Client: The target is a redoxin from Chitinophaga. Where does the binder sit on it?

Consultant: The site spans a hydrophobic N-terminal helix, the proline-rich stretch after it, and a patch of the folded domain. All structures and binding outcomes here are computational estimates, and none has been measured.

Client: Here is the target: MKKLITLVALIAFLTGCFDAPPPPPFISGKEGEKLQPWSFLKTDSTYGTIDTASGNPAIVFYTTYTCPYCKAELEALLKKSDSLGKTHVYVVTNANFEEIKQYSKDFELDKYQQNFSYGIDTGYAILKYFGIHGVPFIAVYNRHHVLKQAFNGVTETKKLREVAAEN

And the starting design, a 76-residue minibinder: SLKEKIKKEVYKIMERAYKRAEEWAHYFKNKIYVAENGFEKEENYDEKLKFYKEQYKYYKNLMKLYKILMKMLEEA

Structure prediction before any mutation:
């Protein structure tokens, strides 16, 4: 008992009556806005368009070819793709055509085309809309295609799934 | 017993402390990532990056301390 009381007193002293606030969330300034039918250039030289007519959540994942943290995030998303359900992930980039082709090959993105689309933001419409300063940038839309939360940095797939399921 | 109840409650407080430190470490790690992978260097870039790295290290060390204290608590 005396050792326990001493340890508890030490813990309380070292932690200072523990009331630290949580860190602030990232705010994109576009929360509550609707998913836009942005175009992206695919590796077959045709344009794809973000589907705004489905009843499924969507994730807009902005990346660059040379970003190791973006590669780690994408790898995690692909590994856990089954846990995303019907959520569709749009992997968009400011890379050039040769880079996007290599990116697709490196990640075997064609294997995931049921839930993943990828391409180049050639007009920078997505970059400009969000005012993206750095990557990875992740925007999560619920099944009503309302932006629920955006992230600037690495984010766990579990958190992205939870946000996509919000009303 | 009273001893086991006290250990359980203090352990819950320590778990919350650990989770909060982990949240702050993640916050500053992301600040570092964005700074290093930005399209333009912001004003005071070097000072900001140094601050983020110091904060990240502080919270990582705090997580380590809390893990040690939680193990000691289990053994008491």
């Amino acid at each position: 008992m005396k050792k326990l009381i001493t340890l508890v007193a030490l813990i309380a002293f070292l932690t200072g009556c523990f009331d630290a606030p949580p860190p602030p969330p990232f705010i994109s300034g576009k929360e509550g806005e609707k998913l836009q039918p942005w175009s992206f250039l695919k590796t077959d030289s045709t344009y794809g368009t973000i589907d705004t007519a489905s009843g499924n959540p969507a994730i807009v994942f902005y990346t660059t070819y040379t970003c190791p943290y973006c590669k780690a995030e994408l790898e995690a998303l692909l590994k856990k793709s089954d846990s995303l359900g019907k959520t569709h992930v749009y992997v968009v980039t400011n890379a050039n055509f040769e880079e996007i082709k290599q990116y697709s090959k490196d990640f075997e993105l064609d294997k995931y085309q049921q839930n993943f689309s990828y391409g180049i933001d050639t007009g920078y419409a997505i970059l400009k809309y969000f005012g993206i300063h750095g990557v990875p940038f992740i925007a999560v839309y619920n099944r009503h295609h309302v932006l629920k939360q955006a992230f600037n940095g690495v984010t766990e797939t579990k958190k992205l799934r939870e946000v996509a399921a919000e009303n | 017993s009273l001893k086991e109840k006290i250990k359980k409650e203090v352990y819950k407080i320590m778990e919350r402390a650990y989770k909060r430190a982990e949240e702050w470490a993640h916050y500053f790690k992301n600040k570092i990532y964005v700074a290093e992978n930005g399209f333009e260097k912001e004003e005071n870039y070097d000072e900001k990056l140094k601050f983020y790295k110091e904060q990240y290290k502080y919270y990582k060390n705090l997580m380590k301390l809390y893990k040690i204290l939680m193990k000691m608590l289990e053994e008491a």

Consultant: The binder has two helices joined by a loop, with the first helix making most of the contacts. Each trial changes the best binder so far, the incumbent.

Client: Does A17K+G38A improve binding, or is it a liability?

Consultant: It improves predicted binding, and both changes carry forward. Binder Ala17 rests against target Phe18, whereas Lys17 reaches target Thr15, hydrogen-bonds to the Phe18 backbone and forms a salt bridge with Asp19. Binder position 38 only grazes target His133 and Gly134 either way. The lysine's reach and charge are a plausible cause, though neither change is tested alone.

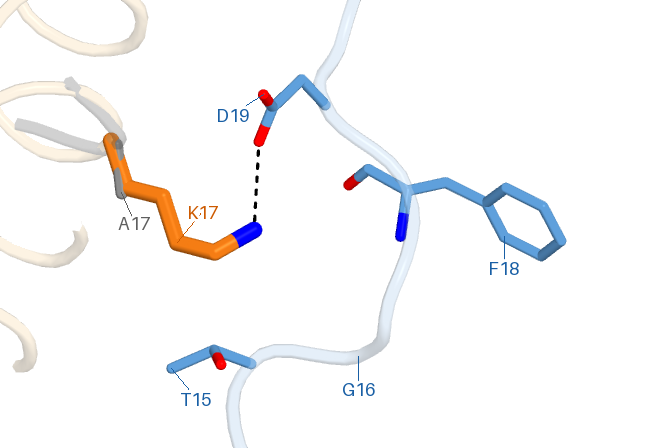
A17K, with the old side chain gray, the new one orange, and target Thr15, Gly16, Phe18 and Asp19 blue. The close-ups each come from a single predicted structure, whose polar contacts are dashed; the text goes by what most predictions agree on, which may be fewer bonds.

Client: Say whether K17L+F39N raises binding.

Consultant: It doesn't; predicted binding falls sharply. Binder Leu17 cannot make the lysine's hydrogen bond or salt bridge. Binder Phe39 nestles among target Thr64, Leu127 and Ile132 through Val135, with a backbone hydrogen bond to His133, while Asn39 finds no lasting contact. A small polar group probably suits this largely nonpolar pocket poorly, but both losses may count.

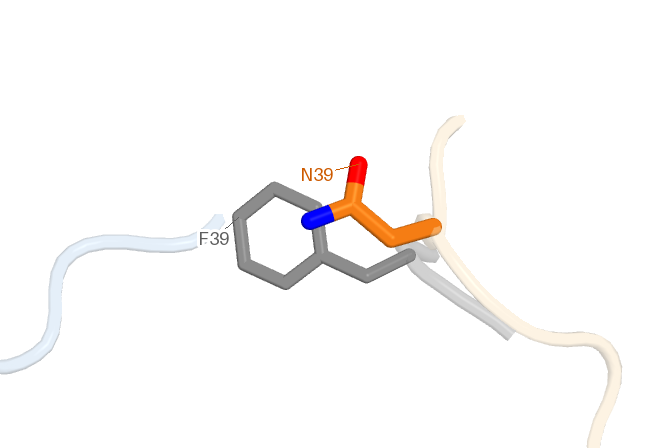
F39N, with the old binder superimposed on the new pose.

Client: Is W24P+F39W better, worse, or the same as the incumbent?

Consultant: Far worse in the prediction, which yields no reliable pose to inspect. In the incumbent, Trp24 lies along target Pro22 to Pro24 and hydrogen-bonds to the Pro21 backbone. Proline there could distort the binder's helix, and tryptophan may be too large for the Phe39 pocket.

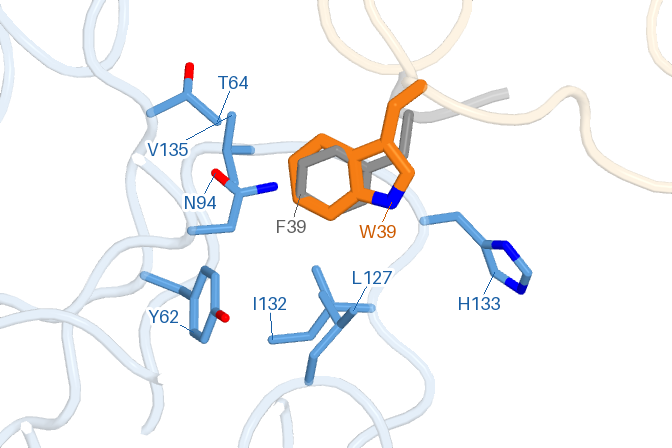
F39W, with target residues including Tyr62, Leu127, Ile132 and Val135.

Client: Does E23V+E40S hurt binding?

Consultant: Yes, it is predicted to hurt badly. Yet binder Val23 touches target Pro23 just as Glu23 does, and binder position 40 has no stable partner before or after. The contacts don't explain this loss.

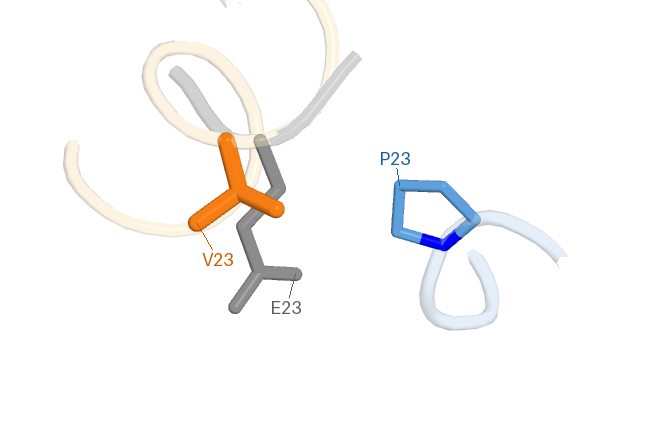
E23V beside target Pro23.

Client: Following N37F+E42L, how does the binder compare with the incumbent?

Consultant: It is expected to bind comparably, so the incumbent stays. Binder Asn37 touches target Cys67, and Phe37 extends that to Pro68 and Tyr69, while binder position 42 remains off the interface. Covering more surface brings no evident gain here.

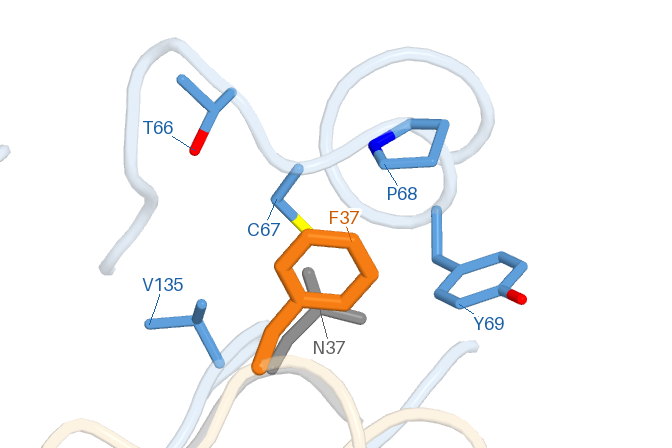
N37F, with target residues including Cys67, Pro68 and Tyr69.

Client: Is N30M+F39Y an improvement or a liability?

Consultant: A large predicted liability. Binder Met30 touches target Tyr69 and Gly153 but lacks Asn30's hydrogen bond to the target's Val154 backbone. Binder Tyr39 keeps the backbone bond with target His133 and adds a hydrogen bond to Asn94, yet loses Thr64, Ile132, Gly134 and Val135. Its hydroxyl may unseat the ring, although either change could be responsible.

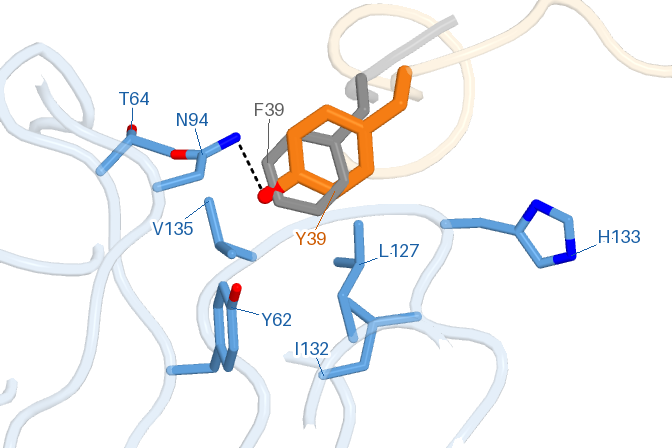
F39Y, with target residues including Thr64, Asn94, Leu127 and His133.

Client: Say whether L69I+M72V raises binding.

Consultant: It doesn't; computed binding is flat, and neither change is kept. Binder Leu69 and Met72 meet target Ile11 and Leu7 respectively, whereas Ile69 only brushes target Val8 and Val72 has no regular partner. The binder's first helix loses target Leu4 but picks up Ala9 and Ala12, suggesting this greasy target helix can settle in more than one way.

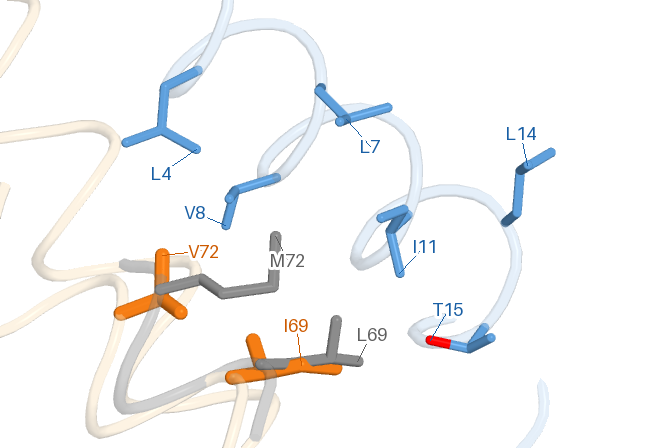
L69I+M72V, with target residues including Leu7, Val8 and Ile11.

Client: Is W24M+L73E+A76F better than the incumbent, worse, or the same?

Consultant: Much worse, as modelled, and the pose moves. Binder Met24 touches target Pro21 and Pro23 but lacks tryptophan's hydrogen bond and its flat ring, a natural partner for proline. Binder Glu73 gives up the leucine's contact with target Leu7, while binder Phe76 reaches target Lys3 and Thr6. Both the missing ring and a charge beside a hydrophobic helix could contribute.

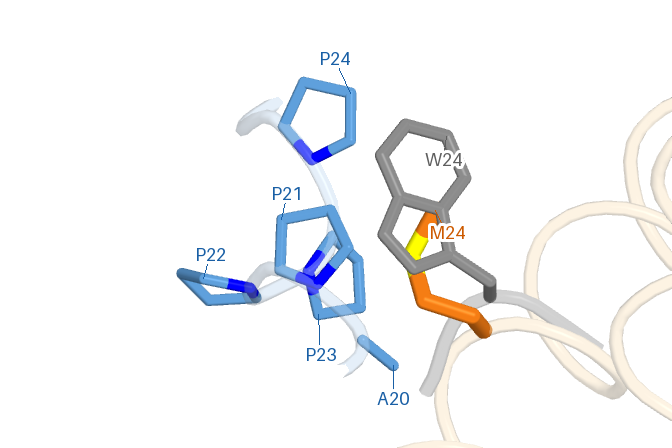
W24M alongside target Ala20 and Pro21 through Pro24.

Client: Does N37S+F39E hurt binding?

Consultant: Yes, the predicted damage is large. Binder Ser37 loses the asparagine's contact with target Cys67, and binder Glu39 merely skims target Asn94 instead of filling the pocket. Burying a carboxylate among nonpolar groups is costly, which probably keeps it out, though the serine may share the blame.

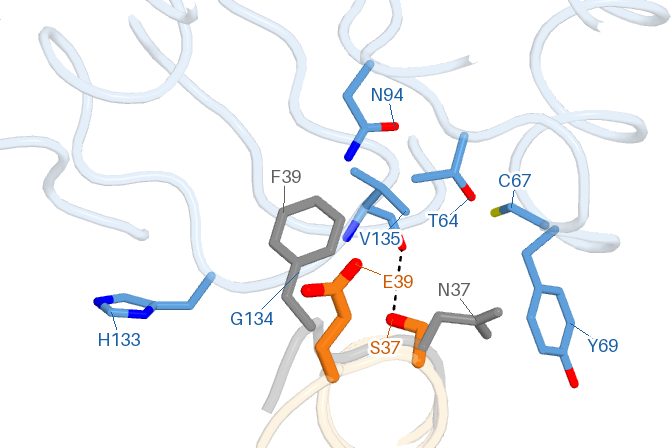
N37S+F39E, with target residues including Cys67, Asn94, His133 and Val135.

Client: After K3G+R20H, how does the binder compare?

Consultant: It is predicted to bind worse than the incumbent. Binder Gly3 loses the lysine's contacts with target Met1 and Leu4. Binder His20 hydrogen-bonds to the backbone of target Ala20 and Pro21, but no longer lies against Pro21 and Pro22 as the longer arginine does. Reduced packing, or glycine loosening the helix, may explain the drop.

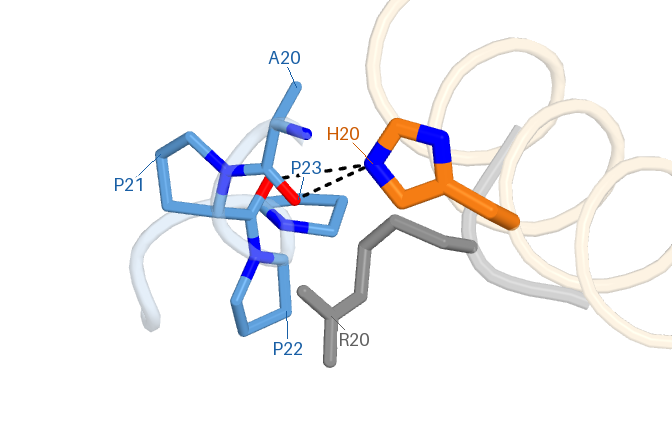
R20H alongside target Ala20, Pro21, Pro22 and Pro23.

Client: Does K7R+L69N improve binding, or is it a liability?

Consultant: Neither; it is neutral in the prediction, and the incumbent stands. Binder positions 7 and 69 let go of target Leu4 and Ile11 respectively, while other binder residues gain target Ala9 and Ala12. Again, this region seems able to trade one set of contacts for another.

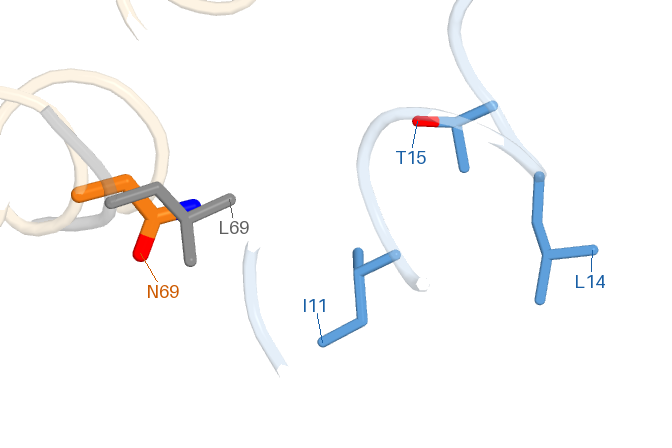
L69N, with target Ile11, Leu14 and Thr15.

Client: Say whether R16H+Y45H+Y66R raises binding.

Consultant: It does, by the prediction, and all three changes join the incumbent. Binder His16 hydrogen-bonds to target Asp19, replacing the arginine's salt bridge. Binder position 45 stays off the interface, and Arg66 drops the tyrosine's contact with target Thr15. Elsewhere, binder Asn37 gains packing and a backbone hydrogen bond with target Val135, which may help, while binder Lys17 loses its salt bridge. No single change can take the credit, but charge pairing with target Asp19 looks dispensable.

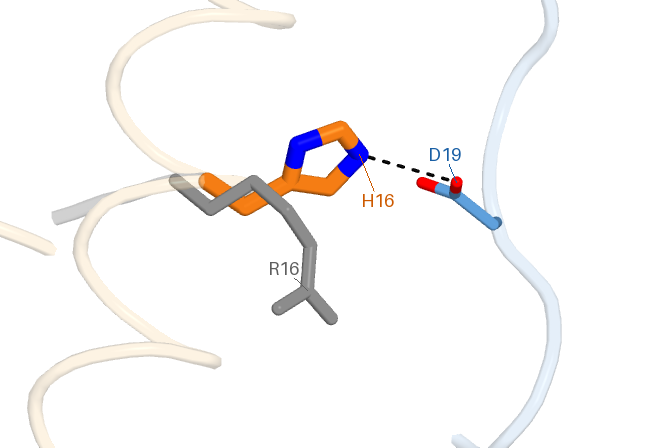
R16H beside target Asp19.

Client: Is R20E+W24K+N30S better, worse, or the same as that incumbent?

Consultant: Far worse, as computed, with a displaced pose. Binder Glu20 and Lys24 lose the packing and hydrogen bonds that arginine and tryptophan make along target Ala20 to Pro24. Binder Ser30 still bonds to the target's Val154 backbone, so the lost hold on the prolines is the likelier cause.

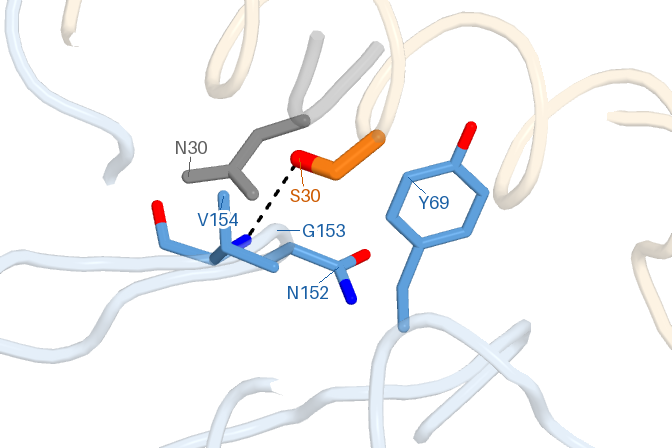
N30S, with target Tyr69, Asn152, Gly153 and Val154.

Client: Does N30H+Y33W hurt binding?

Consultant: Yes, modelled binding suffers greatly. Binder His30 bonds to the backbone of target Asn152 instead of Val154, and binder Trp33 keeps target Tyr69 but loses Val154. Binder His26 also loses its bond to that valine. The larger rings may be prying the helix away from this target loop.

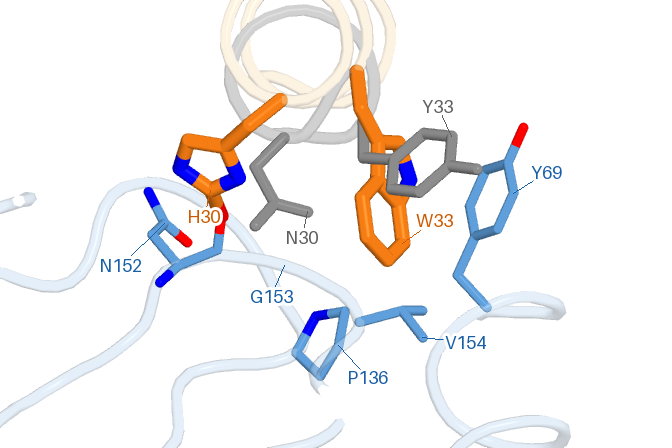
N30H+Y33W, with target residues including Tyr69, Asn152 and Val154.

Client: Following Y33I+Y59H, how does the binder compare with the incumbent?

Consultant: It is predicted to bind better, and both changes are kept. Binder Ile33 touches target Tyr69 and Val154, as the tyrosine does, while binder position 59 has no persistent contact in either form. Binder His26 gains packing against target Val154, and binder Trp24 against target Pro21, although binder Glu36 loses a hydrogen bond to target Tyr69. The compact isoleucine may let the helix seat more closely, but its effect isn't isolated.

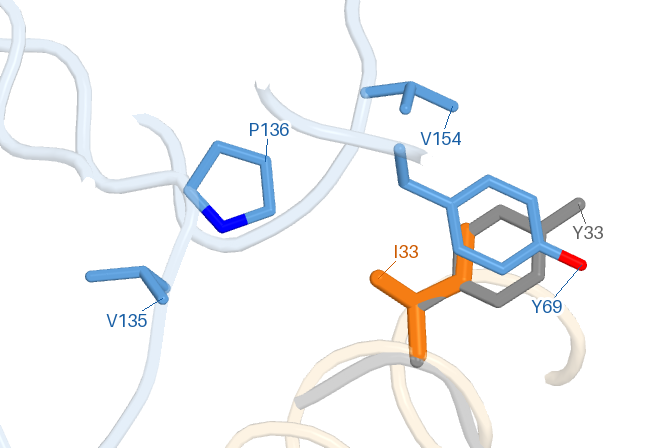
Y33I, with target Tyr69, Val135, Pro136 and Val154.

Client: Is E15K+V34I+A38S an improvement or a liability?

Consultant: Neither; predicted binding is about level, so the incumbent stays. Binder Ile34 adds target Val135 and Gly153 to the valine's contacts with Gly134 and Asn152. Binder position 15 remains unengaged, and Ser38, like alanine, only brushes the target. Contacts with target Leu4 disappear, and the extra bulk shows no net benefit.

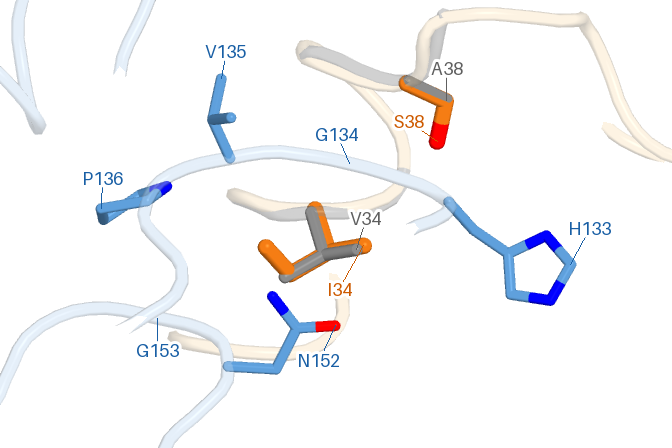
V34I+A38S, with target residues including His133, Gly134, Val135 and Asn152.

Client: Which design comes out best overall?

Consultant: The one carrying R16H+A17K+Y33I+G38A+Y45H+Y59H+Y66R. It is predicted to bind far better than the start, with a confidently modelled interface.

Its sequence is: SLKEKIKKEVYKIMEHKYKRAEEWAHYFKNKIIVAENAFEKEENHDEKLKFYKEQYKYHKNLMKLRKILMKMLEEA

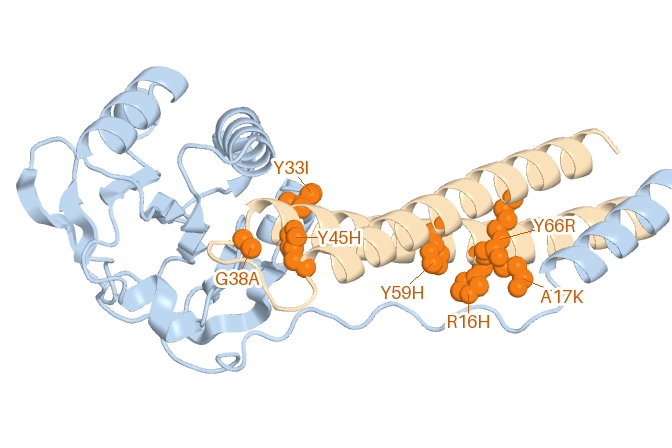
The whole final complex, with the target pale blue, the binder pale orange, and side chains that differ from the start as orange spheres.

Client: What does this target want from a binder?

Consultant: Since the changes come in groups, the preferences are inferred. At the folded domain, the predictions favor binder Phe39 in the pocket around target Leu127, Ile132 and Val135. They also favor binder His26 and Asn30 bonding to the target's Val154 backbone, a compact hydrophobic residue such as Ile33 beside them, and binder Asn37 pairing backbones with target Val135.

Along the target's prolines, they favor the binder's long Arg20 and aromatic Trp24, each combining packing with a hydrogen bond to the backbone. Nearby, binder His16 offers target Asp19 a polar partner, and binder Lys17 reaches target Thr15. The target's N-terminal helix rests on nonpolar binder residues such as Val10, Met14 and Leu73, with latitude at positions 7, 69 and 72.

The predictions argue against polar, charged or larger replacements for binder Phe39, against giving up Arg20 or Trp24, and against extra bulk at positions 30 and 33. E23V+E40S is also best avoided, even though its contacts give no warning.